# A helical minibinder against bacterial cytidylate kinase

The starting design is a 94-residue minibinder directed at a bacterial cytidylate kinase.

Target: MNKDQKFVITIGRERGSGGRMVGKELARRFHIHYYDREILACASKELDVDEAYLSSIDERSMNFMQNVFPVAYGGSGAAFNYVTTEAELIGVQSRLICEFASSRSCVIVGRCADYLLRDNPNCIRIFLSSDMEDRIEHISEIYGVSKEDAKKKIKKMDKDREKYYRSVTGMDWADARSYDLCLNTSLMGIQKSCDLVEEAVRIFLKARGIDPQISAIQD

Starting design: GERERERENLMDYIEYILEKVDKAISELESENGDDGYYDEDIEEFEQIREQLTKLYDKVASDDDADLKRIEEMADELFEDFSMYLDFIEGRRNQ

The predicted pose of the binder on its target:
Amino acid sequence: MNKDQKFVITIGRERGSGGRMVGKELARRFHIHYYDREILACASKELDVDEAYLSSIDERSMNFMQNVFPVAYGGSGAAFNYVTTEAELIGVQSRLICEFASSRSCVIVGRCADYLLRDNPNCIRIFLSSDMEDRIEHISEIYGVSKEDAKKKIKKMDKDREKYYRSVTGMDWADARSYDLCLNTSLMGIQKSCDLVEEAVRIFLKARGIDPQISAIQD
Amino acid sequence: GERERERENLMDYIEYILEKVDKAISELESENGDDGYYDEDIEEFEQIREQLTKLYDKVASDDDADLKRIEEMADELFEDFSMYLDFIEGRRNQ
């Protein structure tokens, strides 16, 4: 029985496919929260070092973090000094993903969120790819390198993402069977890709009796 | 007015990223043994630092710079840096 009106869109993506652009646009269209790797990293570090900042956001965020991370946020600043490695921060980010998905509607880009939320009935898992030539042109521009060097960098980036994903999940990062919709953004561009993904999400929500406006952020 | 504020904010943002990249490079250099275990990681961070520095300099010196595009490029470099940090941390815990 699907009484929960909160839903989550996860976006896995190839580097250069426009995954963050699609994710941000979907969050804007549904008026829901947007999380990417960097926002989650900042949130984790803010929780470790700035209780005044968290209190200024809202009391619910502070109470949640005290319950989840009692060593870091349940006492004096001395407890904060024992979150000392990126591995501990990565574990924190994974727990934040699960908690955010349970408390609000959101779009999450990356961080193996598709895997972490694979058993959530209100999660739709999207994977975005693009043609190698488009990826090469994009990376060549960002790094100021030749197309040949951009291609080498892309191969390294893809290998590193596959290795990271496999180390966390035991699965293949680009396996279509791990996602509910896979789309090549080179085919019709970013905006039309957003149109298609939005329609797929609305079909999914309707099938589950979810009204996206119920959990939308109010202005 | 608003363009000057946008310009200052973008320079501050790029400086913020550069400080994180510099810290990460220093930490990897201090942890790097004679076998150069982190050499490729340091090289990737140095490339990111180089591009961020070029973006900073362009914002500082070119009154007609496309600030929105530069912010997007800085964001993408920051995301790449953050991904590489995750991969490095996975190796440290083995």
């Amino acid at each position: 029985m699907n009484k929960d009106q909160k839903f989550v869109i996860t976006i896995g993506r190839e580097r250069g496919s426009g995954g963050r652009m699609v994710g941000k646009e979907l969050a804007r269209r549904f008026h829901i929260h947007y999380y990417d790797r960097e926002i989650l990293a900042c949130a984790s570090k803010e929780l470790d070092v700035d209780e005044a900042y968290l209190s200024s956001i809202d009391e619910r965020s502070m109470n949640f973090m005290q319950n989840v991370f009692p060593v870091a946020y349940g006492g004096s600043g001395a407890a904060f000094n024992y979150v000392t490695t990126e591995a501990e921060l990565i574990g924190v980010q994974s727990r934040l993903i699960c908690e955010f998905a349970s408390s609000r509607s959101c779009v999450i880009v990356g961080r193996c969120a598709d895997y972490l939320l694979r058993d959530n009935p209100n999660c739709i898992r999207i994977f975005l790819s693009s043609d190698m030539e488009d990826r090469i042109e994009h990376i060549s521009e960002i790094y100021g390198v030749s197309k040949e060097d951009a291609k080498k960098k892309i191969k390294k980036m893809d290998k590193d993402r596959e290795k990271y994903y496999r180390s966390v999940t035991g699965m293949d990062w680009a396996d279509a069977r791990s996602y509910d919709l896979c789309l090549n953004t080179s085919l019709m561009g970013i905006q039309k890709s957003c149109d298609l993904v939005e329609e797929a999400v609305r079909i999914f929500l309707k099938a589950r009796g979810i009204d996206p406006q119920i959990s939308a952020i109010q202005d | 007015g608003e363009r000057e504020r946008e310009r200052e904010n973008l320079m501050d943002y790029i400086e913020y990223i550069l400080e994180k990249v510099d810290k990460a490079i220093s930490e990897l250099e201090s942890e790097n043994g004679d076998d150069g275990y982190y050499d490729e990681d340091i090289e990737e961070f140095e490339q990111i630092r180089e591009q961020l520095t070029k973006l900073y300099d362009k914002v500082a010196s070119d009154d007609d710079a496309d600030l929105k595009r530069i912010e997007e490029m800085a964001d993408e470099l920051f995301e790449d840096f953050s991904m590489y940090l995750d991969f490095i941390e996975g190796r440290r815990n083995q």

The binder rests mainly on its third helix, where Glu76, Glu79, Asp80 and Asp86 face the target's Arg13, Arg15, Arg20, Arg37 and Arg111. Its Ile48, Met73 and Leu77 cover a patch formed by target Ile142 and Tyr143. All structures and binding changes here are computed by a model, not measured. Each design is compared with the working design, the best so far, and all edits are to the binder.

## 1. D75P + E76A + D80Y + D86V

Binder Asp75 grazes target Arg20 and Lys24. Glu76 and Asp80 form salt bridges with target Arg15, and Asp86 with target Arg37 and Arg111. By the model, this design is far less likely to bind, and it is dropped. It has no reliable placement. Stripping acids from a basic surface and putting proline into a helix could both be responsible.

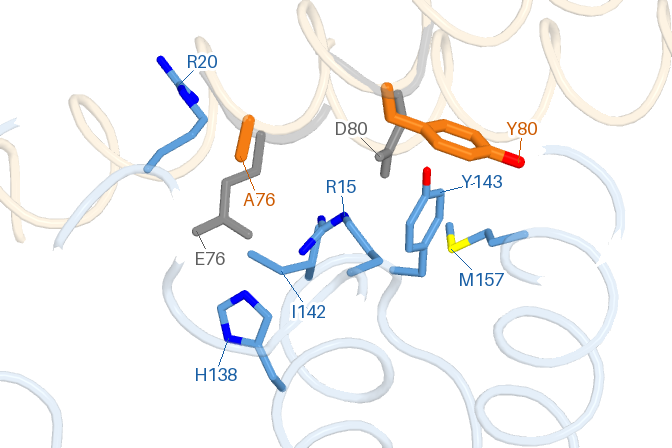
D80Y and E76A near target Arg15, His138 and Tyr143, laid onto the earlier pose, with old side chains gray, new ones orange and target residues blue. Dashes in these pictures mark polar contacts in a single prediction; the discussion ignores those that don't recur across predictions.

## 2. D86N + E89Q

Binder Asp86 pairs with target Arg37 and Arg111, while Glu89 leans on target Glu86. The modelled interface deteriorates, so the starting design stays. The pose shifts, Asn86 only brushes target Arg37 and Leu89, and Gln89 finds no lasting partner. An amide keeps the acid's shape without its charge, so the lost salt bridges are a likely cause.

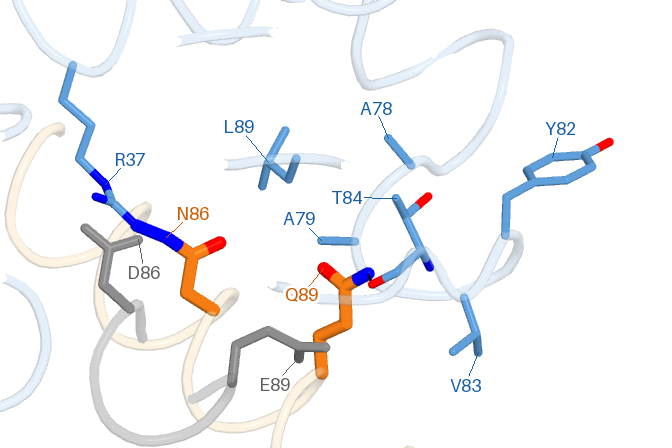
D86N and E89Q with target Arg37, Tyr82 and Leu89.

## 3. E76A + E79L + Y84D + D86N

Binder Glu76 pairs with target Arg15, Glu79 with Arg13 and Arg20, and Asp86 with Arg37 and Arg111. Binder Tyr84 skims target Met157 and Asp160. The calculation strongly disfavors these edits, and none is kept. No dependable pose emerges, probably because so many arginines lose their partners.

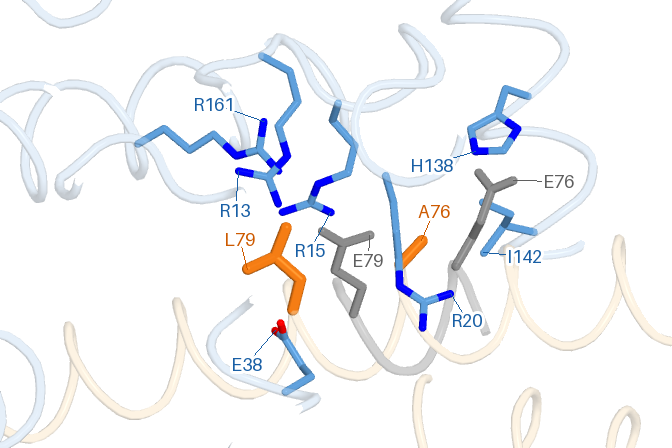
E79L and E76A with target Arg13, Arg15, Arg20 and His138.

## 4. Y16F + G90L

Binder Tyr16 just reaches target Cys42, and Gly90 has no steady partner. The pair is predicted to strengthen binding, and this becomes the working design. Phe16 lies against target Asp50 and Tyr53, and binder Tyr13 and Phe78 now meet Tyr53 too. Leu90 rests on target Tyr164. Added nonpolar contact plausibly helps, as may leucine's greater preference for a helix, but neither edit is tested alone.

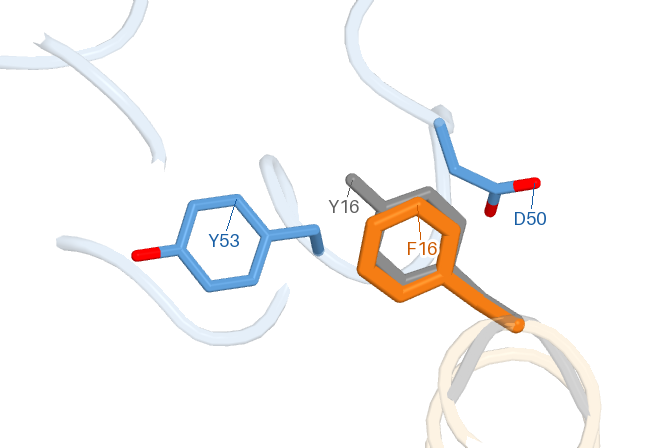
Y16F with target Asp50 and Tyr53, the old binder laid onto the new pose.

## 5. M73L + D86Q

Binder Met73 covers target Glu141 and Ile142, and Asp86 pairs with target Arg37 and Arg111. The model rates this design less likely to bind, and it is set aside. Leu73 reaches only Ile142, and binder Tyr13 and Phe16 lose target Tyr53. Gln86 hydrogen-bonds to both arginines, but as in design 2, a neutral amide seems a poor substitute for the charge.

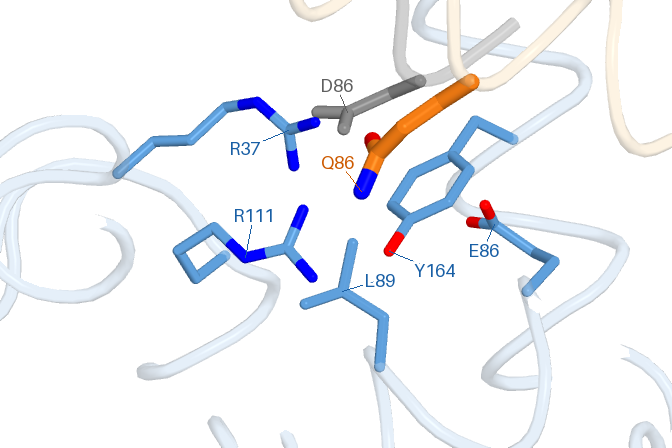
D86Q with target Arg37, Arg111 and Tyr164.

## 6. Q51A + N93A

Binder Gln51 lies against target Tyr143 and hydrogen-bonds to its backbone, while Asn93 grazes the target around Glu86. Predicted binding is essentially unchanged, and the working design stands. Ala51 makes only faint contact and Ala93 none that lasts. In a shifted pose, binder Glu79 gains a salt bridge to target Arg20, while Phe16 leaves target Tyr53. The Gln51 hydrogen bond appears dispensable.

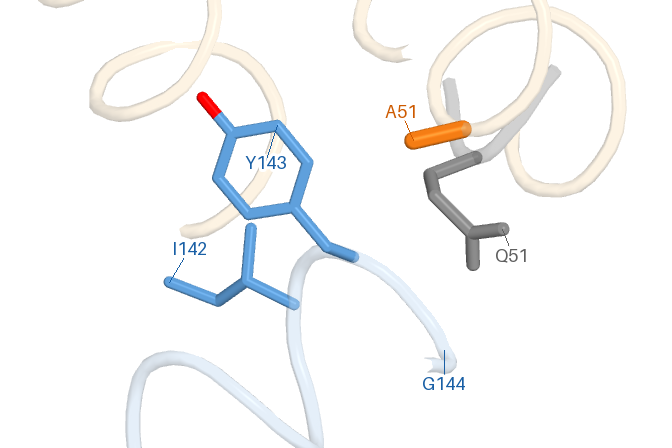
Q51A with target Ile142, Tyr143 and Gly144.

## 7. R69H + E72T

Binder Arg69 forms a salt bridge with target Glu141, and Glu72 touches target Met21. The calculation has no real preference, so the edits are not kept. His69 hydrogen-bonds to Glu141 and Thr72 still meets Met21. Retaining the same partners may be enough here.

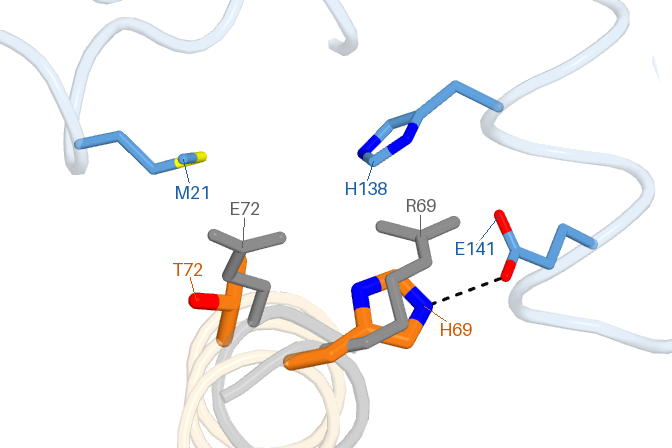
R69H and E72T with target Met21, His138 and Glu141.

## 8. D12S + E71M

Binder Asp12 lightly touches target Asp50 and Ala52, and Glu71 skims target Ser56. The modelled interface holds about level, and neither edit is adopted. The new side chains make no steady contact, suggesting that these peripheral acids contribute little.

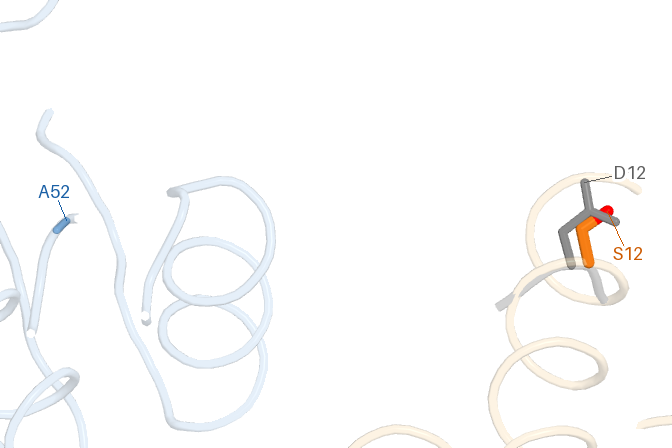
D12S beside target Ala52.

## 9. F16R + Q51M

Binder Phe16 sits against target Asp50 and Tyr53, and Gln51 hydrogen-bonds to the backbone of target Tyr143. By the model, this design is about as likely to bind, and the working design remains. Met51 still touches Tyr143, but the pose moves, Arg16 has no stable partner, and the aromatic contacts with Tyr53 disappear. Binder Glu89 and Leu90 gain target Ala87 and Ser167, which may compensate. Phe16 does not seem essential.

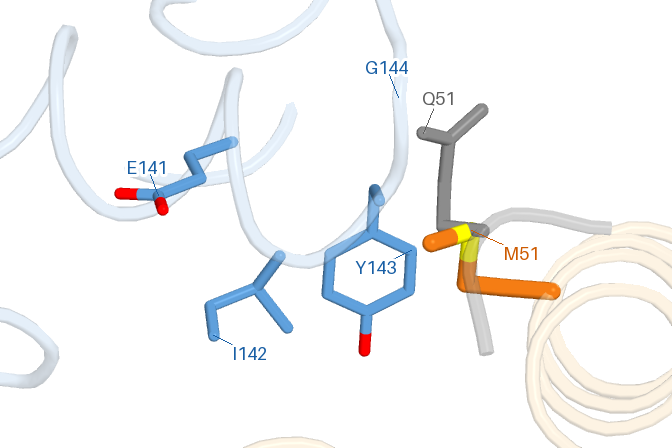
Q51M with target Glu141, Ile142 and Tyr143.

## 10. E76N + L77H

Binder Glu76 pairs with target Arg15 and hydrogen-bonds to His138, while Leu77 covers target Ile142 and Tyr143. These edits are predicted to weaken binding sharply and are discarded. Asn76 hydrogen-bonds to Arg15 and His138 but cannot form a salt bridge. His77 bonds to the backbone of Ile142, and both it and binder Ile48 are now off Tyr143. Hydrogen bonds apparently do not repay the combined loss of charge and nonpolar cover.

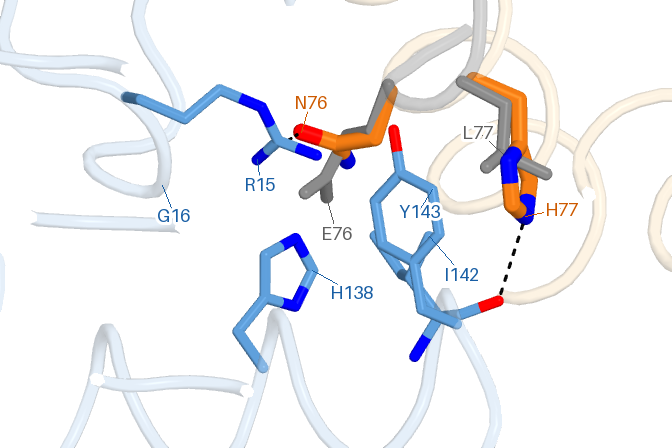
E76N and L77H with target Arg15, His138, Ile142 and Tyr143.

## 11. E71S + N93A

Binder Glu71 brushes target Ser56, and Asn93 lies just within reach of target Thr85, Glu86 and Ala87. The prediction hardly moves, so the working design is retained. Neither replacement holds a contact, which agrees with designs 6 and 8 in suggesting that both positions are marginal.

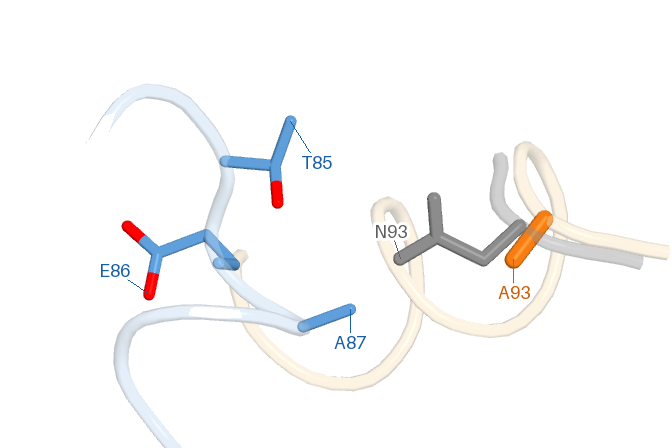
N93A with target Thr85, Glu86 and Ala87.

## 12. D12A + M73Y + M83E + F87M

Binder Asp12 is at the fringe, Met73 covers target Glu141 and Ile142, Met83 rests on target Arg161, and Phe87 on target Asp160. The modelled interface improves, making this the working design. Glu83 forms salt bridges with target Arg13 and Arg161. Tyr73 keeps the methionine's partners and adds a hydrogen bond to Glu141. Met87 spans target Asp160 and Lys163, while Ala12 has no steady contact. An acid between arginines is an attractive explanation, though the gain belongs to the whole set.

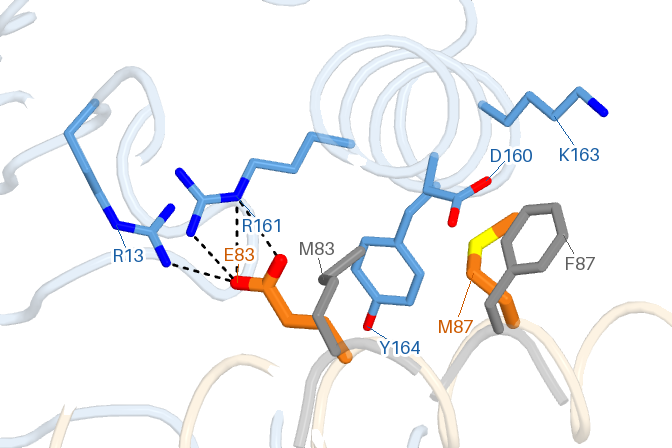
F87M and M83E with target Arg13, Asp160, Arg161 and Lys163.

## 13. E44Q + E72M + D75S + D80L

Binder Glu44, Asp75 and Asp80 form salt bridges with target Lys153, Lys24 and Arg15, respectively, and Glu72 touches target Met21. This design is heavily disfavored by the calculation and goes no further. The model cannot place it with confidence. Every edit removes a negative charge, which probably spoils the match to this basic site.

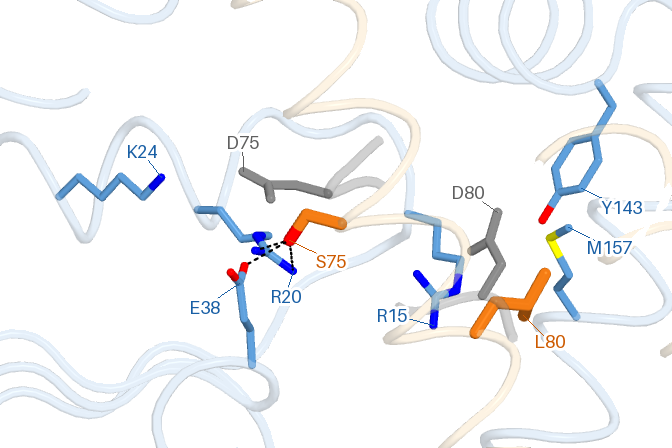
D80L and D75S with target Arg15, Arg20, Lys24 and Tyr143.

## 14. A12V + E76G + E79P + L85A

Binder Ala12 has no regular partner, and Leu85 grazes target Arg37. Glu76 pairs with target Arg15, and Glu79 with Arg13 and Arg161. The modelled interface deteriorates severely, and the edits are abandoned. No trustworthy pose is found. Besides removing central acids, glycine and proline are likely to destabilize the helix that presents the others.

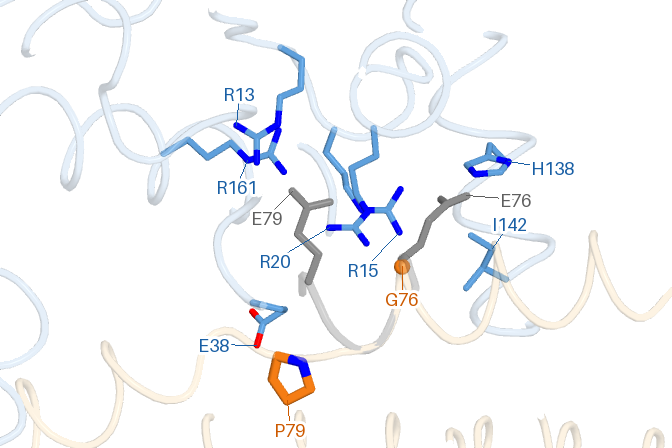
E76G and E79P near target Arg13, Arg15 and Arg161, laid onto the earlier pose.

## 15. D75E + S82F

Binder Asp75 pairs with target Lys24, and Ser82 hydrogen-bonds with target Arg37 and Glu38. The calculation favors the pair, and it is carried forward. Glu75 reaches target Arg20 and Arg60 as well as Lys24. Phe82 spreads across target Arg37, Glu38, Ala41, Glu46 and Leu47, and binder Tyr13 gains a hydrogen bond to Glu38. Longer reach and broader packing plausibly outweigh the serine's hydrogen bonds and a lost salt bridge from binder Glu79 to target Arg161.

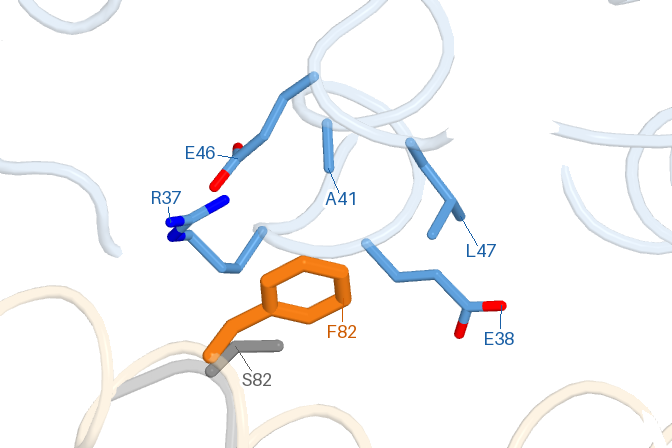
S82F with target Arg37, Glu38, Ala41, Glu46 and Leu47.

## What this target wants

Design 15 is the best overall, carrying D12A + Y16F + M73Y + D75E + S82F + M83E + F87M + G90L. Its interface is confidently modelled, and it is predicted to be far more likely to bind than the start.

Final design: GERERERENLMAYIEFILEKVDKAISELESENGDDGYYDEDIEEFEQIREQLTKLYDKVASDDDADLKRIEEYAEELFEDFFEYLDMIELRRNQ

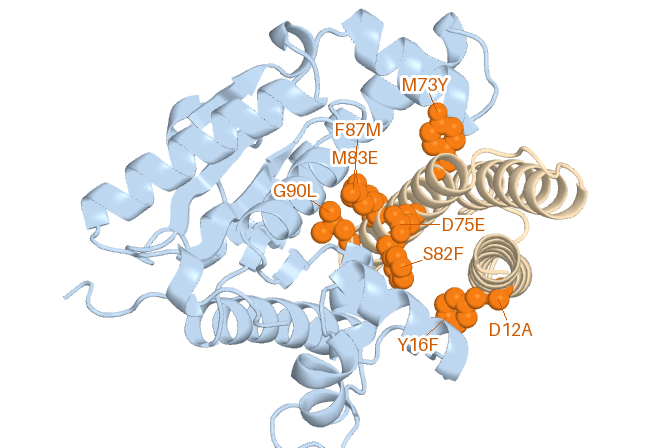
The final complex, with the target pale blue, the binder pale orange and side chains that differ from the start as orange spheres.

The predictions favor an intact third helix with acids at binder positions 75, 76, 79, 80, 83 and 86, facing the target's arginines and Lys24. The evidence is strongest for Glu76 and Asp86, since every design replacing either fares worse, although always alongside other edits.

Around these charges, the favored designs cover target Ile142 and Tyr143 with binder Ile48, Tyr73 and Leu77. They also place an aromatic ring at binder position 82, beside target Ala41 and Leu47, and nonpolar side chains at 87 and 90, near target Lys163. Binder positions 12, 16, 51, 69, 71, 72 and 93 tolerate at least some substitution.

The calculations argue against neutralizing the central acids, even to amides that still hydrogen-bond, against making Leu77 polar, and against proline or glycine in the middle of the binding helix.